The binder covered a face of an Immunity 53 family protein from Xanthocytophaga, made mostly of strands, with loops and a little helix at the edges. Aromatic and aliphatic side chains lay among polar ones there, many of them acidic. An 80-residue minibinder lay across it, making contact chiefly through its first helix.

Target sequence: MNVLKWLEDWYANECNGDWEHGFGIKIETLDNPVWNVTIDLEETALEDVVIPYQYFEKQEGDFYGFKIENKQYNAFGDPSKLEFLLLNFQKIVEDTIRGPEM

Starting binder sequence: MSREERERKKAEQEEQREINNLFVQALVLLRRLERRGSGNESIRRIVRELFHILMSAASSGNKEAFEALIEIAKALLKAV

Modelled complex:
């Protein structure tokens, strides 16, 4: 399943007539340049998740970073990283829903 | 949630996003400076100090500190 379709489904599932009036998803560029992804997690399955800031760089121009803090997913990466940043979010969501093994 | 509570939440989320955007802008510039300036001992020392300031600004939400870091990093990148 492609990550854009997955994200659409996730967003549609979080929308309940109330959540979407205060929370949402923002994808923007900053002039570094980077992609910058912000996803609000309050009142979602991830609202209690905390992931300290992580940064990864393979070489100049090939980098990304992310965190979950204050009920918000924040991720950024070089211009080639948009799909990866969304896949990273999907993985965290799926890992959280599965939780520790029974 | 009440209309008041919803509006407060929106303002808090917008503020958090603005702080995070400044952090990302500053961090990415400092990482670039670190890489491009790695052959210069003085730049390496400066970069270490700038990372300390970045982490302090992140802890306090100090937007002015992020803005200063961005300006400093941009200026130094022109020299390397």
């Amino acid at each position: 399943m492609n990550v854009l379709k997955w994200l659409e489904d996730w967003y549609a599932n979080e929308c309940n007539g109330d959540w979407e009036h205060g929370f949402g998803i923002k994808i923007e560029t900053l002039d570094n340049p980077v992609w910058n992804v912000t996803i609000d997690l309050e009142e979602t399955a991830l609202e209690d998740v905390v992931i300290p800031y992580q940064y990864f760089e393979k070489q100049e121009g090939d980098f990304y970073g992310f965190k979950i803090e204050n009920k918000q997913y924040n991720a950024f990466g070089d211009p080639s990283k948009l799909e990866f940043l969304l896949l990273n979010f999907q993985k965290i969501v799926e890992d959280t829903i599965r939780g520790p093994e029974m | 949630m009440s209309r008041e509570e919803r509006e407060r939440k929106k303002a808090e989320q917008e503020e958090q996003r603005e702080i995070n955007n400044l952090f990302v802008q500053a961090l990415v510039l400092l990482r670039r400076l670190e890489r491009r300036g790695s052959g210069n001992e003085s730049i390496r020392r400066i970069v270490r100090e700038l990372f300390h300031i970045l982490m302090s600004a992140a802890s306090s939400g100090n937007k002015e500190a992020f803005e200063a870091l961005i300006e400093i990093a941009k200026a130094l990148l022109k020299a390397v």

All structures and binding effects here came from computation, and none was measured. Each step tested a binder mutation against the current lead, initially the starting design, and was carried forward only where stated.

## Step 1: K74->Q

With K74->Q, the binder was predicted to hold the target about as tightly as before. K74, on helix 3, had only grazed target D31, and glutamine made no lasting contact. That charge apparently contributed little.

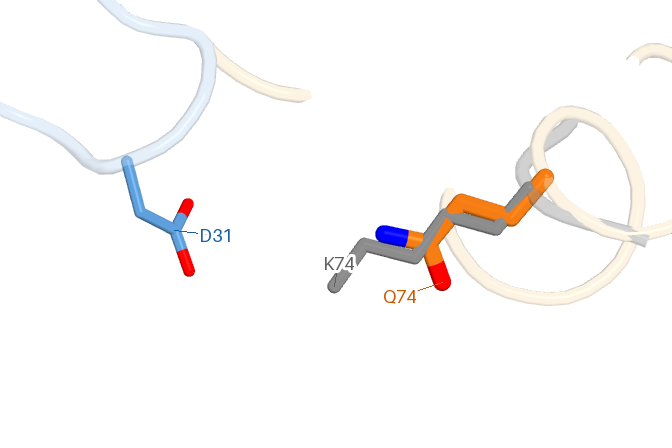
K74->Q near target D31, with the old side chain gray, the new one orange and target residues blue. The close-ups each come from a single predicted structure, whose polar contacts are dashed; the discussion ignores those that don't recur across predictions.

## Step 2: R32->K

The R32->K mutant was expected to bind much as the current lead did. Arginine had hydrogen-bonded to the backbone of target N32, whereas lysine found no steady partner. The bond seemed dispensable.

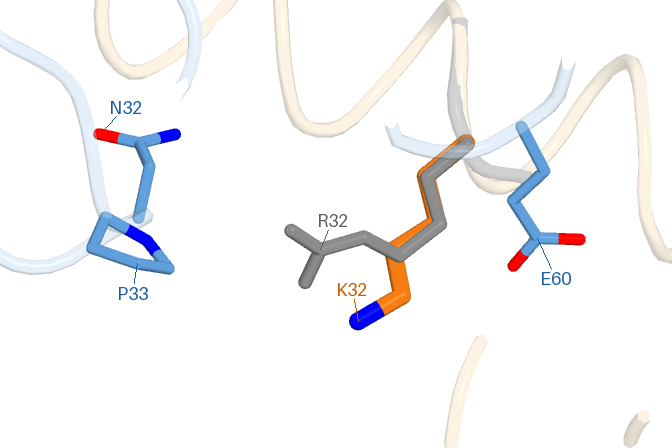
R32->K with target N32, P33 and E60.

## Step 3: Q25->Y

Upon Q25->Y, the modelled complex formed about as readily. Tyrosine preserved glutamine's packing against target L30 and its hydrogen bonds with target D31 and N32. It also leaned on those two loop residues, to no evident benefit.

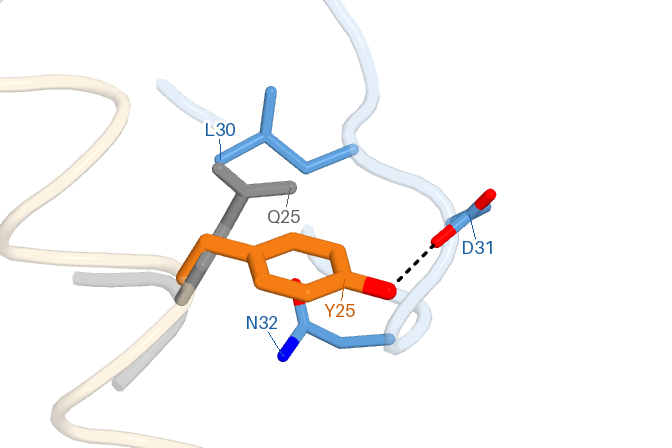
Q25->Y with target L30, D31 and N32.

## Step 4: Q25->N

For Q25->N, predicted binding worsened sharply. Asparagine, one methylene shorter than glutamine, still touched target L30 and hydrogen-bonded to target N32, but lost target D31. Binder Q13 also lost its bond to target Q72. Since glutamine and tyrosine both reached D31, length probably mattered.

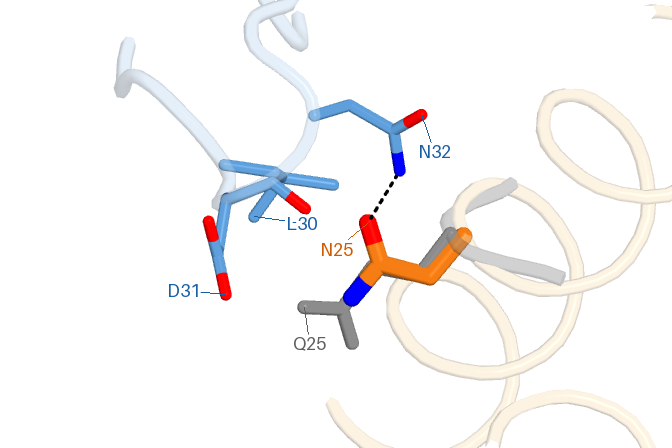
Q25->N beside target L30, D31 and N32.

## Step 5: R32->Q

The R32->Q change left the computed affinity essentially unaltered. Glutamine gave up the bond to the target N32 backbone and merely brushed target E60. Neither that bond nor a positive charge appeared necessary here.

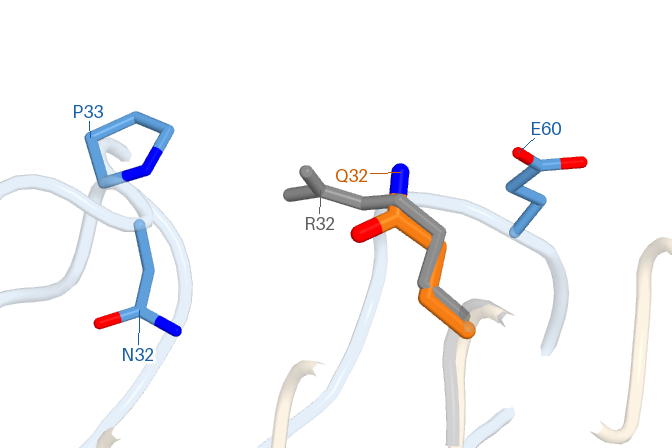
R32->Q beside target N32, P33 and E60.

## Step 6: K74->V

With K74->V, the binder was modelled as gripping about as tightly as the current lead. Lysine's faint touch on target D31 vanished with nothing in its place, again suggesting that this helix 3 position lay outside the working interface.

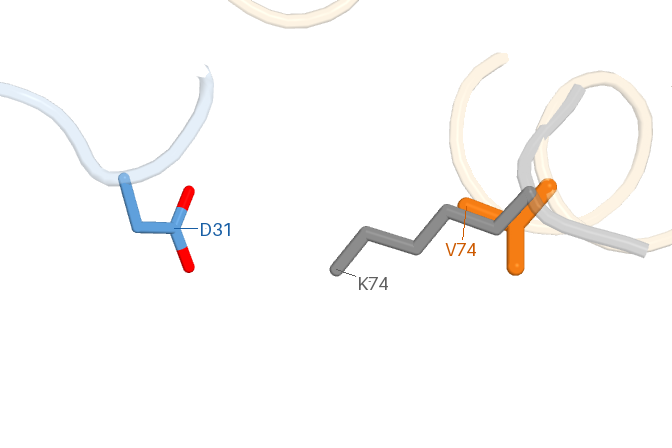
K74->V near target D31.

## Step 7: R17->M

The R17->M mutant was expected to bind less avidly than the current lead. Arginine had packed against target K26 and T38 and formed a salt bridge with target E28. Methionine kept only the K26 packing, and binder Q13 lost its bond to target Q72. Removing the like charge beside K26 perhaps failed to compensate for leaving E28 with no positive partner on this binder.

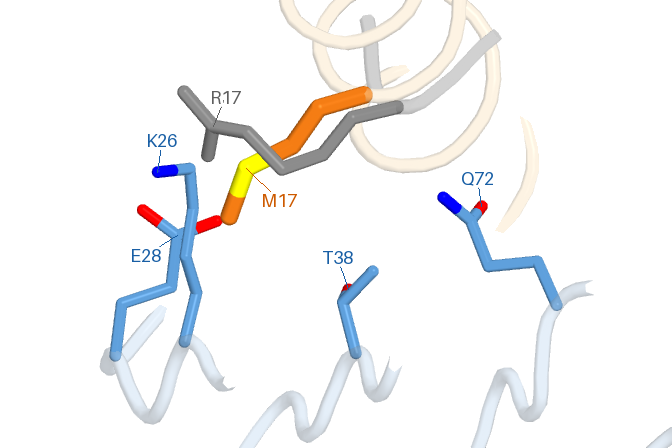
R17->M with target K26, E28, T38 and Q72.

## Step 8: Q13->M

Upon Q13->M, the complex was predicted to form more readily, and this mutant became the current lead. Methionine surrendered glutamine's hydrogen bond to target Q72, kept the contact with target F23 and added packing against target D40. Binder R6 also gained a bond to the target D18 backbone. A flexible, nonpolar chain plausibly suited the neighboring aromatic ring better than an amide.

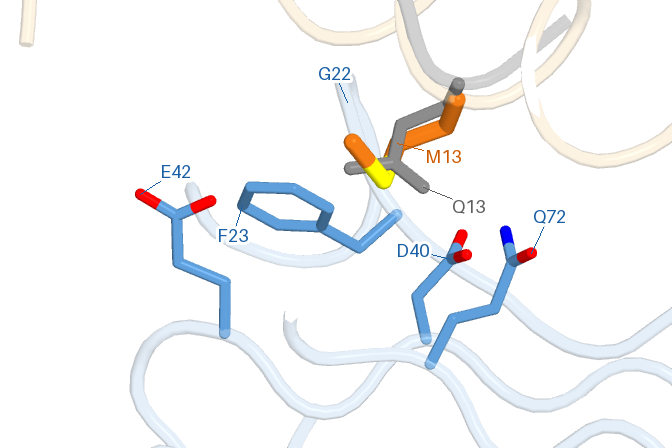
Q13->M with target G22, F23, D40, E42 and Q72.

## Step 9: R35->Y

For R35->Y, predicted binding held about level. Arginine had rested against target E57, Q59 and E60, forming a salt bridge with E57, while tyrosine touched only E60. The pairing probably counted for little at this edge, where water could compete for the charges.

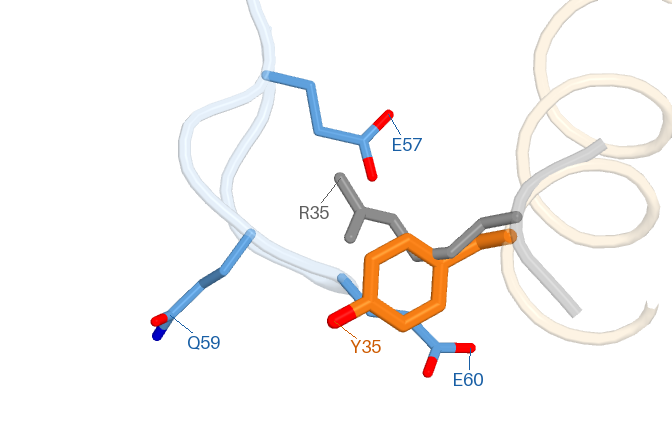
R35->Y with target E57, Q59 and E60.

## Step 10: N21->F

The N21->F change decreased the computed affinity. Asparagine had hydrogen-bonded to target E28 and N36 and touched target L30. Phenylalanine packed against all three but could form neither bond. Covering the E28 carboxylate without offering a polar partner was the likely cost.

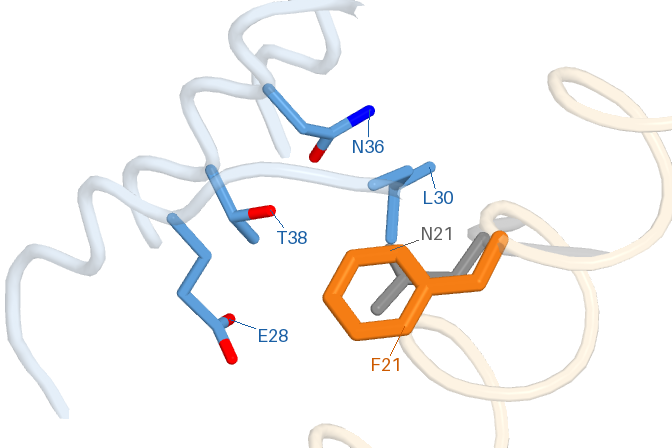
N21->F with target E28, L30, N36 and T38.

## Step 11: N20->E

With N20->E, the binder was predicted to hold the target more loosely. Glutamate traded asparagine's hydrogen bond and packing with target N74 for a salt bridge to target K67. Farther off, binder R6 lost contacts with target D18 and E43. The new charge pair apparently could not replace the small amide's fit.

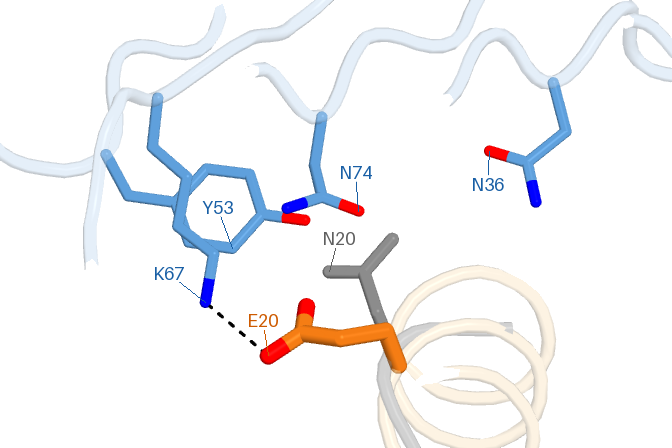
N20->E with target N36, Y53, K67 and N74.

## Step 12: V24->I

The V24->I mutant was expected to bind less avidly than the current lead. Both side chains packed against target L30 and F76, so local contacts did not explain the drop. Binder K10 and M13 lost their packing on target G22 and F23, hinting that the extra methylene shifted the helix.

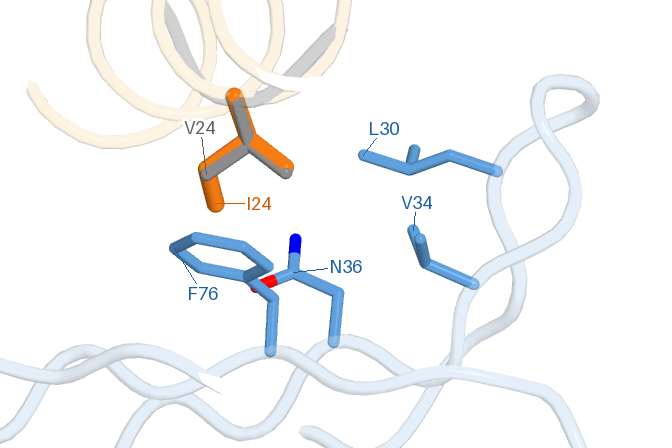
V24->I with target L30, V34, N36 and F76.

## Step 13: L27->P

Upon L27->P, the complex was predicted to form far less readily. Leucine had lain against the rings of target Y53 and F76, and with proline no reliable binding arrangement emerged. Proline lacks a backbone amide hydrogen, so it probably disrupted helix 1 as well as removing that packing.

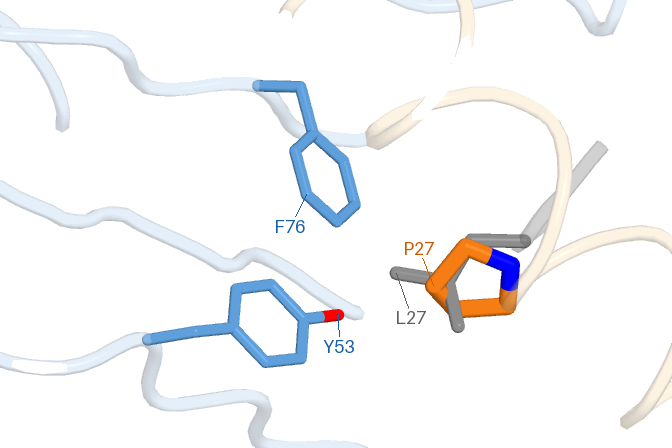
L27->P with target Y53 and F76.

## Step 14: R35->K

For R35->K, computed binding stayed about the same. Lysine retained the salt bridge to target E57 and the packing on target E60, but not the contact with target Q59. As with tyrosine, the position looked tolerant.

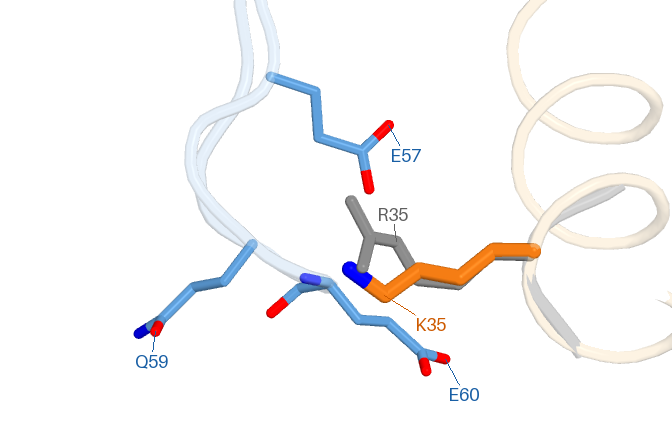
R35->K beside target E57, Q59 and E60.

## Step 15: N20->R

The N20->R change greatly decreased the predicted affinity. Asparagine had fitted against target N74, but the arginine mutant could not be placed on the target with confidence, leaving no contacts to interpret. Longer residues of both charges had now fared worse, suggesting a need for something compact and neutral.

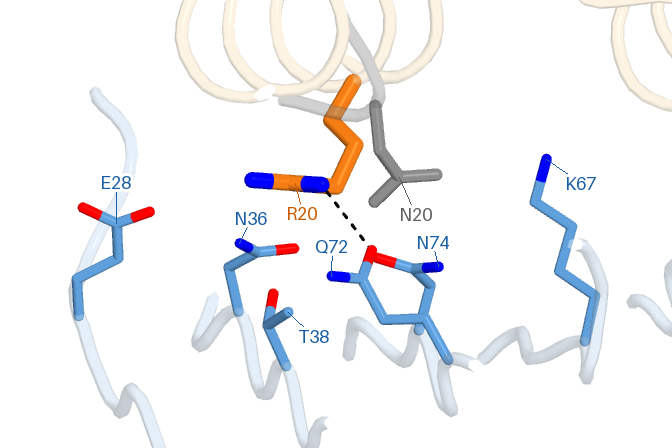
N20->R with target E28, N36, T38, K67, Q72 and N74.

## Step 16: V24->F

With V24->F, the modelled binder held the target more loosely. The ring kept valine's contact with target F76 but left target L30 for Y53, N74 and A75. Binder Q25 also lost its bond to target D31. As with isoleucine, extra bulk seemed to unsettle the helix.

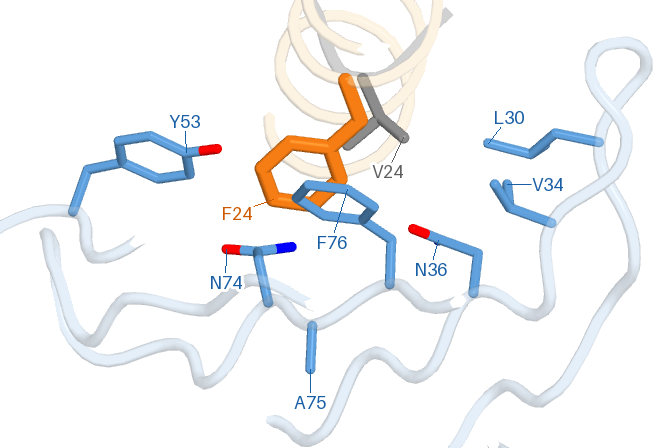
V24->F with target L30, V34, N36, Y53, N74, A75 and F76.

## Step 17: N21->K

The N21->K mutant was expected to bind more avidly and became the current lead, with M13 retained. Lysine replaced asparagine's hydrogen bonds to target E28 and N36 with a salt bridge to E28, and packed against E28 and target L30. It plausibly offered both a nonpolar stem for the leucine and the polar partner that phenylalanine had lacked.

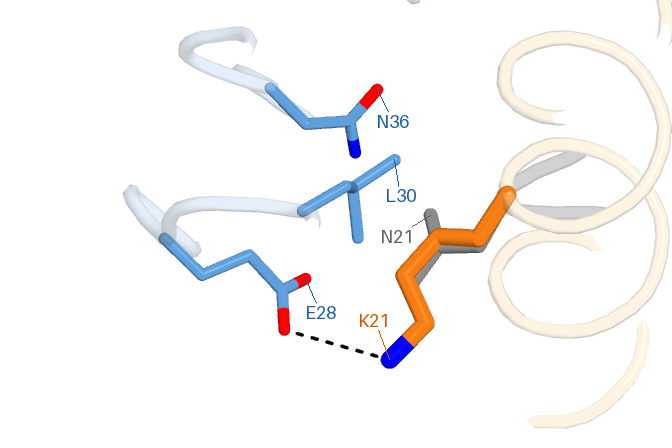
N21->K with target E28, L30 and N36.

## Step 18: R17->A

Upon R17->A, the modelled complex formed about as readily as the current lead's. Alanine lost the salt bridge to target E28 and the packing on target K26, and only skimmed target T38 and Q72. Binder K21, absent when methionine was tried, may have satisfied E28 alone, though the differing side chains and backgrounds left this uncertain.

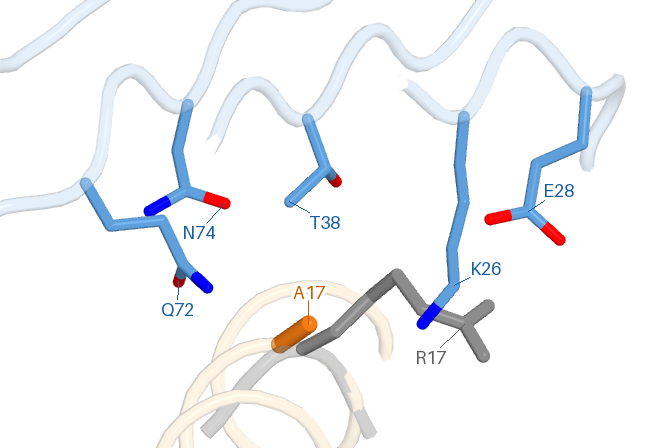
R17->A with target K26, E28, T38, Q72 and N74.

## Step 19: V28->L

For V28->L, predicted binding worsened. Valine had nestled among target N32, V34, F63 and F76. Leucine lost V34, while binder V24 and Q25 both came off target L30. The longer side chain probably propped the helix away from this hydrophobic patch.

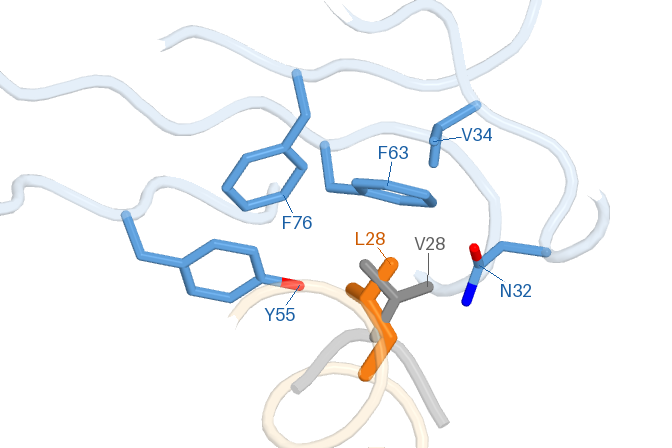
V28->L with target N32, V34, Y55, F63 and F76.

## The final design

The best design carried Q13->M + N21->K. It was predicted to bind far better than the starting design, with a confidently modelled interface.

Final binder sequence: MSREERERKKAEMEEQREINKLFVQALVLLRRLERRGSGNESIRRIVRELFHILMSAASSGNKEAFEALIEIAKALLKAV

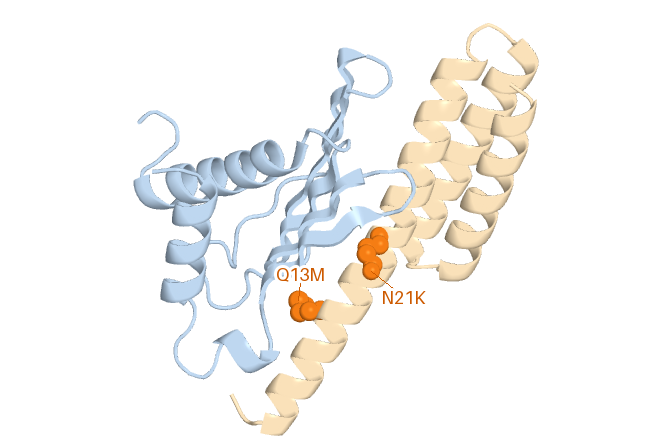
The whole final complex, with the target pale blue, the binder pale orange and the side chains that differ from the start as orange spheres.

## What this target wanted

The predictions favored an unbroken helix with binder V24, L27 and V28 against the hydrophobic patch of target L30, V34, Y53, F63 and F76. Valine beat each larger residue tried at 24 and 28, and proline at 27 was among the most damaging changes.

Around that patch, the models preferred methionine at binder 13 against target F23 and D40, a small neutral amide at 20 against target N74, and lysine at 21 to pair with target E28. Position 25 appeared to need a hydrogen-bonding side chain long enough to reach target D31, such as glutamine or tyrosine. Binder positions 32, 35 and 74 accepted every replacement tried, and 17 accepted alanine with K21 present.

The predictions argued against long charged residues at 20, a shortened side chain at 25, and either phenylalanine at 21 or methionine at 17 where it deprived target E28 of a polar partner.